The target is an MPN domain-containing protein from Chloroflexota.

Target sequence: MLTIPKTLFDKMTRHLEAGYPYEACGILIGEVDDPIRPHDRRVHDVILVANAWDEVNERESQHNRYLISPDEYVKADREASKRGLDIVGVFHSHPDHPSQPSEMDRSQAWPGISYVIVSVCDGKVTTVQSWLLRSERDAFEEEPLVIGLAT

Starting minibinder sequence: MSRRERRRRRREYLEILEILSEEIDILLEEWYYLKRTGQKEEAELYAEIIKALVFAWIAVFYLARQ

Backbone model:
Amino acid sequence: MLTIPKTLFDKMTRHLEAGYPYEACGILIGEVDDPIRPHDRRVHDVILVANAWDEVNERESQHNRYLISPDEYVKADREASKRGLDIVGVFHSHPDHPSQPSEMDRSQAWPGISYVIVSVCDGKVTTVQSWLLRSERDAFEEEPLVIGLAT
Amino acid sequence: MSRRERRRRRREYLEILEILSEEIDILLEEWYYLKRTGQKEEAELYAEIIKALVFAWIAVFYLARQ
């Protein structure tokens, strides 16, 4: 189960809407309930990142692709560790497509963190789903997403 | 486990984190060079290696906090 405060949920979804009609992305940092067998993740902050896919000279392909550059992963991890937190998830948008993972999403995924996929249709968020890569790395399984009241 | 044994174990994990962090920095410098020089395929390989090391770093950080 992934839990995110309403204020952080809105920060994430505004960033993803602002990226329409391109895929936008970011990193979630927070805490886990059991560091050995994580089941529940709680988001403490949303890190907004630029979609780095255009750096591979395919600007138009950002309509259906995203990339978080390795320096953004390193930066997010170091920020999280300074606060005693971890990277707990990655999020990205599907402009004009369902909030279900693609084969590209599966091939790039890491087990043990949440993958939040947000459908942005005609510039507006329509569906939001959270996914976990199976330990076999062959498929995603949906997990409950809980949006908390703002604090 | 004794208090002394817990401190020794934690120190060992912290040393591993430092080694991983140093290796990540070295690879990240090479990745920047490869990207700047248009070596696309090799830069993608380094990006995947760096990502894997970040997640290994996270796993060790979890263990250090036991």
């Amino acid at each position: 189960m992934l839990t995110i405060p309403k204020t952080l949920f809105d920060k994430m979804t505004r960033h993803l809407e602002a990226g329409y009609p391109y895929e936008a992305c970011g990193i979630l940092i927070g805490e886990v309930d059991d560091p050995i067998r994580p089941h529940d993740r709680r988001v403490h902050d949303v890190i907004l990142v630029a979609n780095a896919w255009d750096e591979v000279n395919e600007r138009e392909s950002q309509h259906n692709r995203y990339l978080i550059s390795p320096d953004e992963y390193v930066k997010a991890d170091r920020e999280a560790s300074k606060r005693g937190l971890d990277i707990v998830g990655v999020f990205h948008s599907h402009p004009d497509h369902p909030s279900q993972p693609s084969e590209m999403d599966r091939s790039q995924a890491w087990p043990g963190i949440s993958y939040v996929i947000v459908s942005v249709c005609d510039g507006k968020v329509t569906t939001v789903q959270s996914w976990l890569l199976r330990s076999e790395r062959d498929a995603f399984e949906e997990e409950p997403l809980v949006i908390g009241l703002a604090t | 486990m004794s208090r002394r044994e817990r401190r020794r174990r934690r120190r060992e994990y912290l040393e591993i984190l430092e080694i991983l962090s140093e290796e990540i920095d070295i690879l990240l410098e090479e990745w920047y060079y490869l990207k700047r020089t248009g070596q696309k395929e090799e830069a993608e390989l380094y990006a995947e290696i760096i990502k894997a090391l970040v997640f290994a770093w996270i796993a060790v950080f979890y263990l250090a906090r036991q």

Every structure and binding effect described here was predicted by computation, and none was measured.

Trial 1 made the binder substitutions F55M and F61A, both in helix 2. F55 had rested against the target's Y73, W110 and I113, and F61 against its S81 and G84. Predicted binding was reduced, so the starting design remained the incumbent, the best design so far. M55 still reached W110 and I113 but not Y73, and A61 made no lasting contact. Both changes probably gave up useful packing, though their shares of the loss could not be separated.

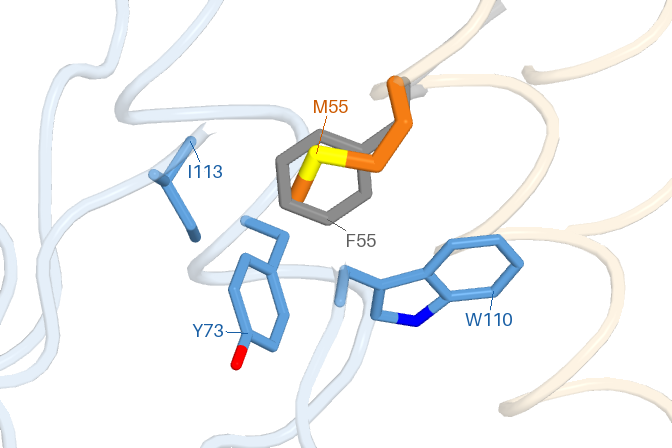
F55M is shown with the old side chain in gray, the new one in orange, and target residues Y73, W110 and I113 in blue. Here and below, any dashes link polar atoms that lie close in one sampled model; the text follows the consensus of the predictions, so the two can differ.

Trial 2 combined A52M and I58K in helix 2, where A52 had touched the target's W110 and I58 its D77, D86 and I87. The variant ranked lower. It could not be placed reliably on the target, so its contacts were unknown. Lysine might seem a match for two aspartates, but partly burying a charge can be costly, and methionine may also have crowded W110.

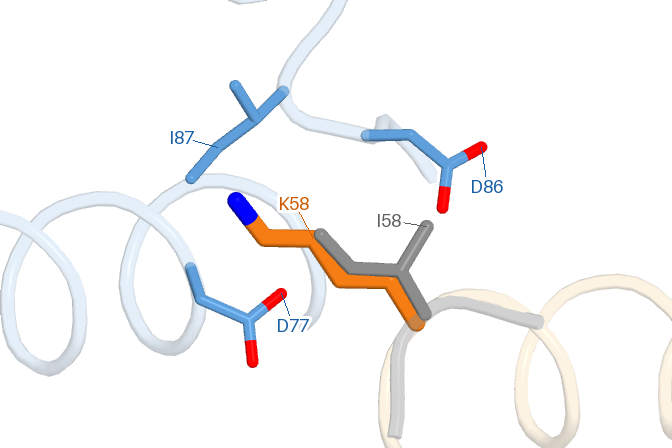
I58K is overlaid on the incumbent's pose, beside target D77, D86 and I87.

Trial 3 tested Y32F in helix 1, where the tyrosine had both leaned on the target's D71 and hydrogen-bonded to it. The result was a much poorer predicted binder, with no dependable pose. Phenylalanine differs from tyrosine only in lacking the hydroxyl, which suggests that the bond to D71 helped to anchor this helix.

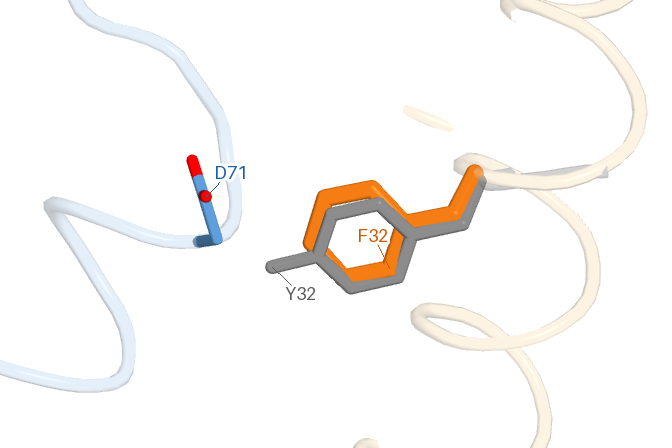
Y32F is superimposed on the incumbent's pose, next to target D71.

Trial 4 paired L28V in helix 1 with K51H in helix 2. L28 had covered the target's P70, D71 and V74, while K51 had lain along its Y73 and donated a hydrogen bond to the backbone of its Q108. Predicted binding was greatly reduced, and the binder's placement became uncertain. Both replacements are shorter and may have failed to reach their partners, but either could have caused most of the damage.

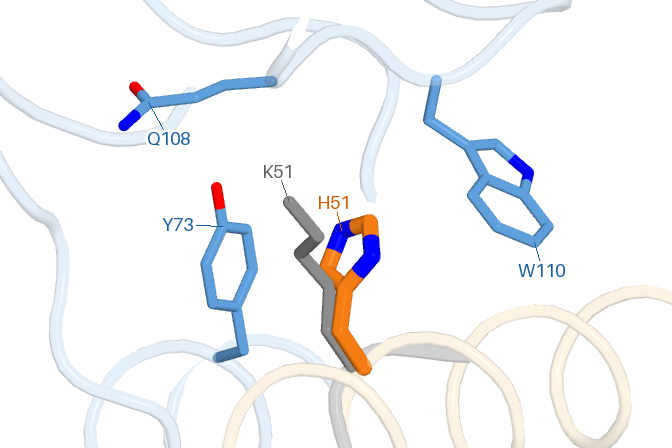
K51H is laid onto the incumbent's pose, with target Y73, Q108 and W110.

Trial 5 introduced I58M and Q66Y. I58 had sat against the target's D77, D86 and I87, and the binder's C-terminal Q66 had only grazed target P35. This design ranked far lower. Its pose was too uncertain for contacts to explain why. Flexible methionine may have fitted less well than branched isoleucine, although the new tyrosine could also have been responsible.

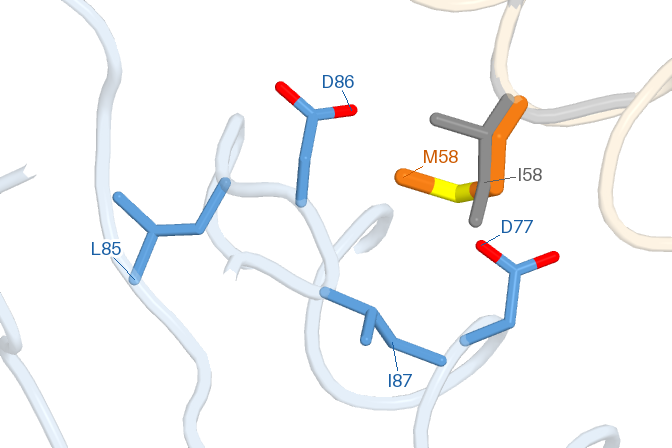
I58M is overlaid on the incumbent's pose, near target D77, L85, D86 and I87.

Trial 6 made the single substitution F55Y, at the ring lodged among the target's Y73, W110 and I113. The variant was expected to be a much weaker binder, and no trustworthy pose emerged. The added hydroxyl probably lacked either room or a hydrogen-bond partner in this hydrophobic patch.

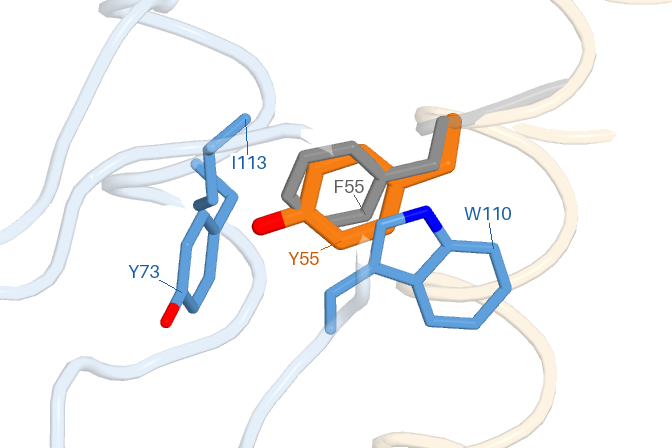
F55Y is superimposed on the incumbent's pose, among target Y73, W110 and I113.

Trial 7 tested W57R in helix 2, where the tryptophan had lain across the target's D77 and S81. Predicted binding was greatly improved, and this design became the incumbent. R57 formed a salt bridge with D77 and a hydrogen bond with S81. An acid and a hydroxyl were probably better served by a charged hydrogen-bond donor than by a large, mostly nonpolar ring. The gain came even though the binder's S21 lost its hydrogen bond to target R78, and its I58 lost contact with D77.

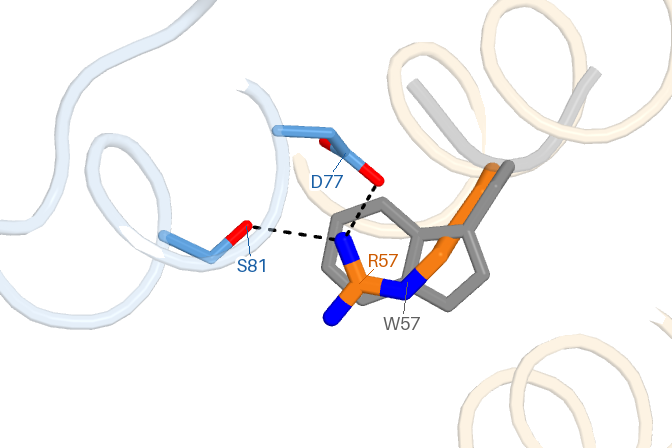
W57R is shown with target D77 and S81.

Trial 8 added I50L and R65Y to the design carrying R57. In helix 2, I50 had touched the target's P70, while R65 had made a salt bridge with its D86 and a hydrogen bond to the backbone of its G84. The variant was far inferior by the score. L50 still met P70, but Y65 found no stable partner. The binder's F61 also came away from target S81 and G84, and its L28 from P70. Losing the arginine's interactions was a likely cause, although I50L may have contributed.

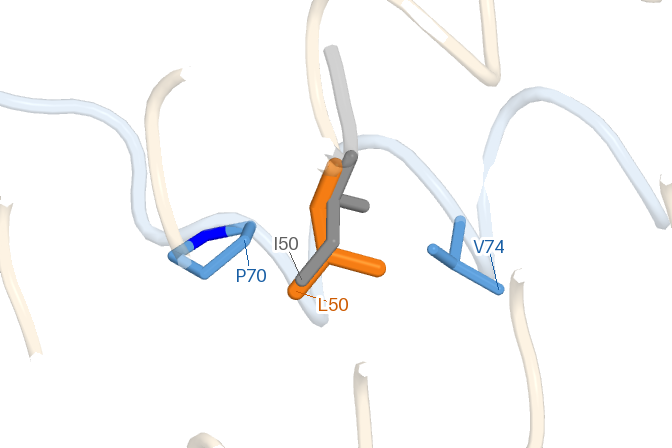
I50L is shown beside target P70 and V74.

Trial 9 made S21R in helix 1, at a serine that now only brushed the target's R78. It was a poorer predicted binder than the incumbent. R21 held no consistent contact, so the contacts explained little, but a positive charge near R78 may have been repelled.

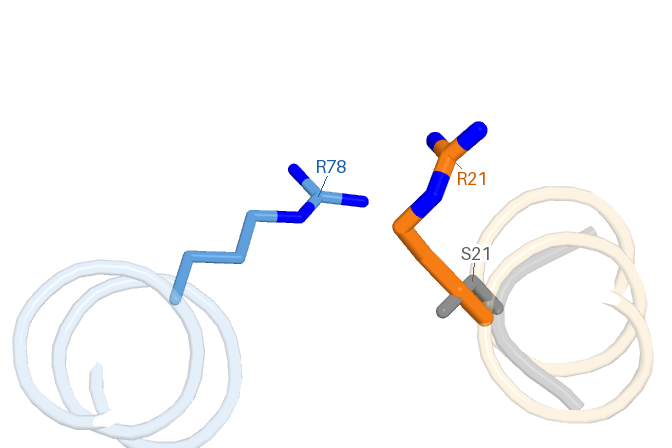
S21R is shown near target R78.

Trial 10 tested L63W, at a helix 2 position with no regular contact with the target. Predicted binding was reduced. The tryptophan just reached target P35, while the binder's R65 lost its hydrogen bond to the target's G84 backbone. The bulky ring may have disturbed the end of the helix while burying too little surface to compensate.

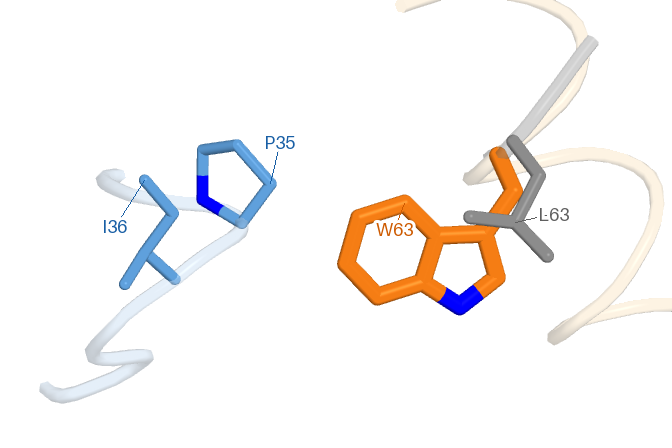
L63W is shown with target P35 and I36.

Trial 11 reversed a charge with R65E, at the arginine that had engaged the target's D86 and the backbone of its G84. The design ranked far lower. E65 kept neither interaction, and the binder's F61 left target S81 and G84, although its Y62 gained contact with D86. Glutamate probably repelled D86, and it cannot donate a hydrogen bond to a backbone carbonyl. As a lone substitution, it showed the importance of this position more directly than trial 8 had.

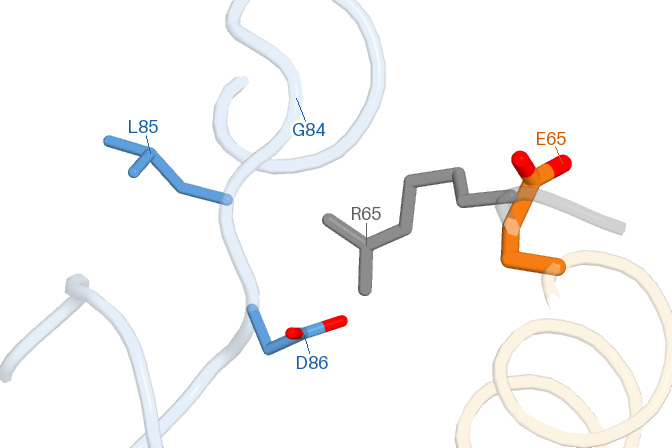
R65E is shown with target G84, L85 and D86.

Trial 12 made L28I, exchanging the leucine over the target's P70, D71 and V74 for its isomer. The variant was expected to be a weaker binder. I28 touched the same residues, so the contacts did not account for the drop. Branching next to the backbone, which the valine of trial 4 shared, may have suited the helix or the local shape less well.

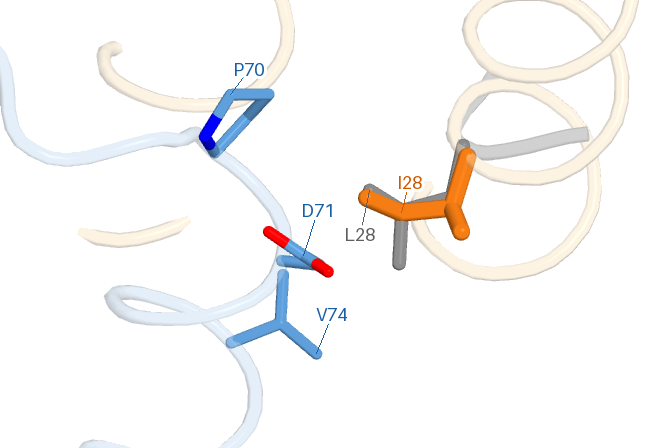
L28I is shown against target P70, D71 and V74.

Trial 13 combined S21D in helix 1 with A59P in helix 2. S21 had been in marginal contact with the target's R78, and A59 had had no regular partner. Predicted binding was improved, and both substitutions joined R57 in the incumbent. D21 still only skimmed R78, and P59 lightly touched target P35 and I36. Elsewhere, the binder's V54 gained packing against target Y73, and its F55 against target I87. Aspartate may have attracted R78 from a distance, consistent with the loss on placing arginine here. Proline, which usually bends or breaks a helix, may have reseated helix 2. Neither was tested alone, so the credit belongs to the pair.

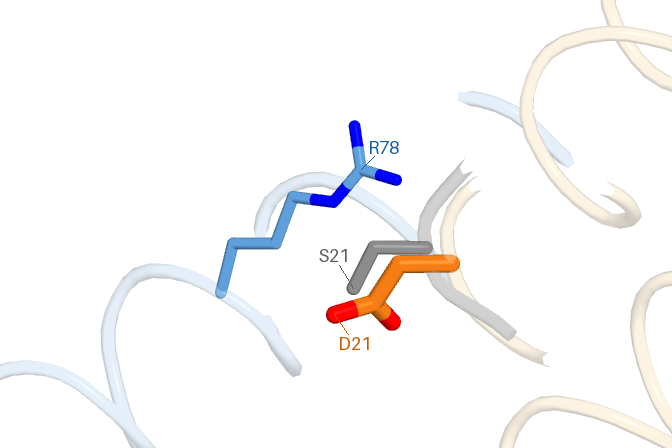
S21D is shown near target R78.

Trial 14 introduced W31Y and F55Q. In helix 1, W31 had spanned the target's S69, P70 and D71, while F55 had nestled among its Y73, I87, W110 and I113. This was a much poorer predicted binder. Y31 retained only P70 and Q55 only W110, and the binder's A52 lost W110 as well. A smaller ring at one site and a polar amide at the other probably left both patches poorly covered.

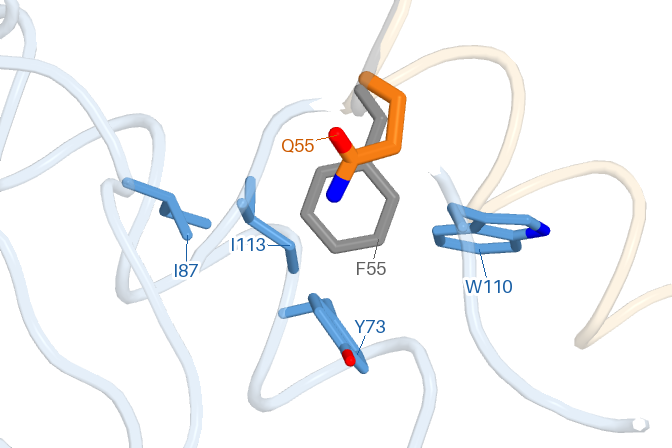
F55Q is shown among target Y73, I87, W110 and I113.

Trial 15 made K51T and R57N. K51 had contacted the target's Y73 and Q108 backbone, and R57 its D77 and S81. Predicted binding was sharply reduced. T51 touched target Y73 and W110 but missed the backbone bond, and N57 scarcely reached D77. The binder's L28 lost target P70, while its D21 gained a salt bridge with target R78. That bridge apparently could not make up for replacing two long, positive side chains with short, neutral ones.

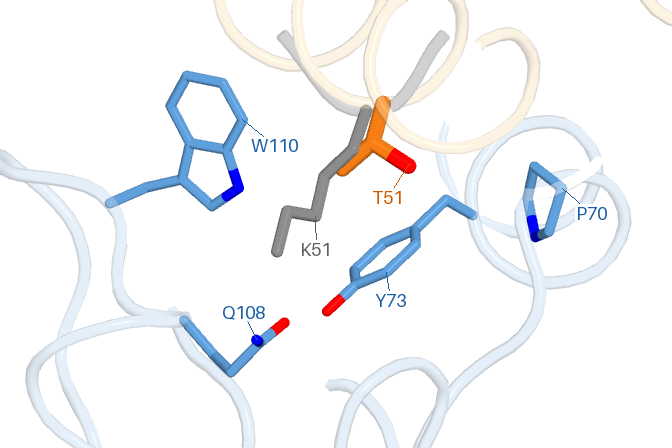
K51T is shown with target P70, Y73, Q108 and W110.

Trial 16 tested K51E alone, at the lysine lying along the target's Y73 and bonding to its Q108 backbone. By the score, the variant was far inferior. The binder adopted a different pose, in which E51 touched target V74 and formed a salt bridge with target R78. Glutamate cannot replace lysine as a donor, which probably undermined the original arrangement. A new salt bridge is thus no sign of progress in itself.

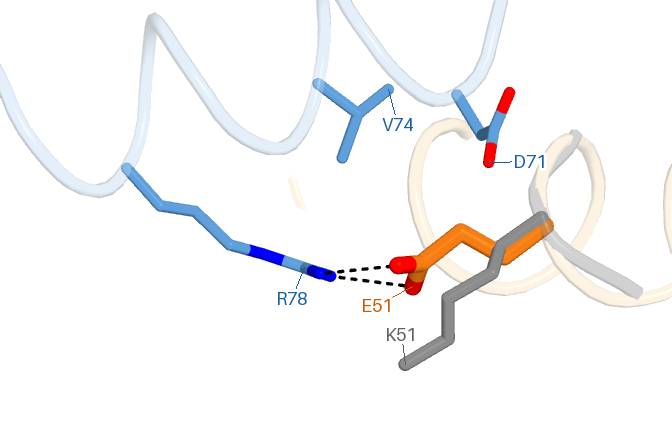
K51E is shown with target D71, V74 and R78, with the old binder laid onto the new pose.

Trial 17 paired K51R with A56L in helix 2. K51 had engaged the target's Y73 and Q108, and A56 had just reached its W110. Predicted binding was essentially unchanged, and the incumbent stayed. R51 preserved both the packing and the backbone bond, and L56 settled against W110, while the binder's F55 lost target I87. Arginine seemed able to do lysine's job as a long, positive donor, though opposing effects of the two substitutions could have cancelled.

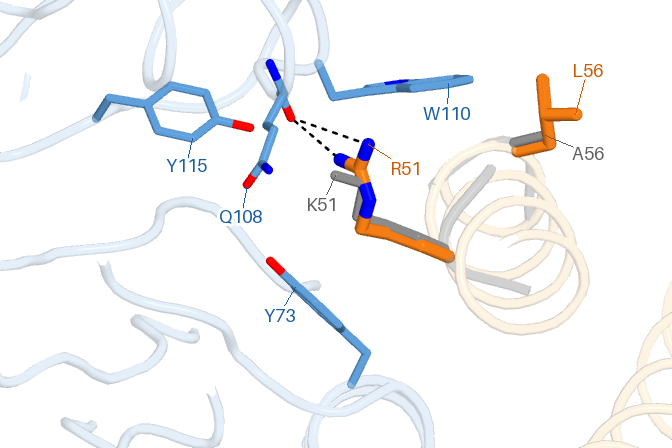
K51R and A56L are shown with target Y73, Q108, W110 and Y115.

Trial 18 made D21E and R65K, each preserving its charge. D21 had been at the edge of contact with the target's R78, and R65 had formed a salt bridge with its D86. The design ranked lower. E21 still only grazed R78, and K65 lost the bridge and merely brushed target G84. The binder's R57 and F61 both lost their hold on target S81, although its I58 picked up target P35. Lysine may have lacked the reach and geometry of arginine, but a cost from D21E could not be excluded.

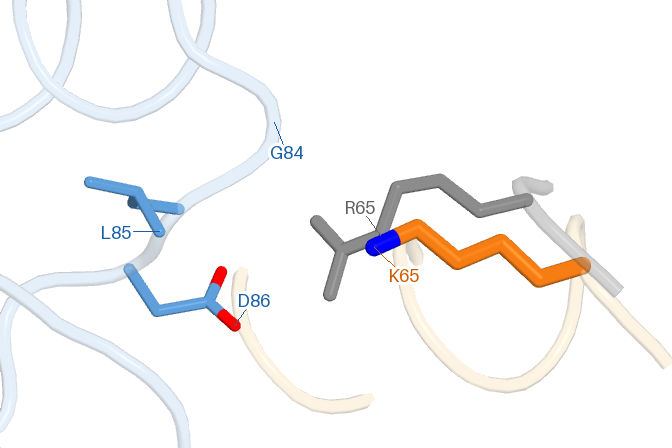
R65K is shown beside target G84, L85 and D86.

Trial 19 tested Y62I in helix 2, where the tyrosine had rested on the target's P35. It ranked about level with the incumbent and was not kept. I62 touched target P35 and D86. The binder's L63 gained contact with P35 and its R65 with target G84, while its F55 lost target I87. These shifts may have balanced out, and the position did not appear to need an aromatic ring.

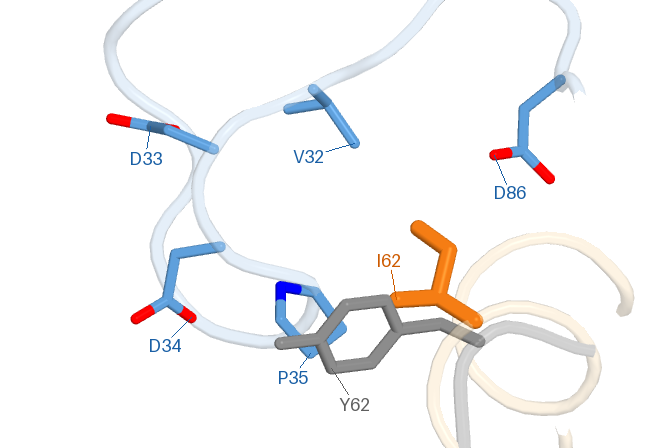
Y62I is shown with target V32, D33, D34, P35 and D86.

The best design overall was the one from trial 13, carrying S21D, W57R and A59P. It ranked far higher than the starting design, and its interface was predicted with confidence.

Final sequence: MSRRERRRRRREYLEILEILDEEIDILLEEWYYLKRTGQKEEAELYAEIIKALVFARIPVFYLARQ

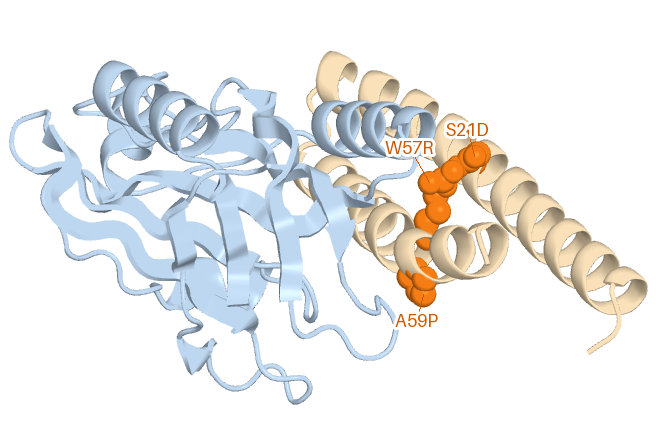
The final complex is shown with the target in pale blue, the binder in pale orange, and the side chains that differ from the start as orange spheres.

Against this target, the predictions favored a hydrophobic center flanked by well-placed hydrogen-bond donors. In binder helix 2, that meant phenylalanine at 55 against the target's Y73, I87, W110 and I113, and a long, positive residue at 51 to reach its Q108 backbone. Arginine was preferred at 57, facing target D77 and S81, and at 65, facing target D86. In helix 1, the predictions favored tyrosine at 32 to bond with target D71, and leucine at 28 over its P70, D71 and V74.

The binder's W31, I50, I58 and F61 added packing, but they were changed only alongside other residues, so their individual needs were less certain. Its I24, A47 and V54 also packed against the target and its D25 paired with target R78, all without being varied. Binder position 62 accepted isoleucine, and D21 and P59 were favored as a pair.

The predictions argued against acids at binder positions 51 and 65, arginine at 21, tryptophan at 63 and polar groups at 55. They also argued against assuming that a similar side chain is safe: exchanging leucine for isoleucine at 28 reduced predicted binding, and removing a hydroxyl at 32 or adding one at 55 reduced it greatly.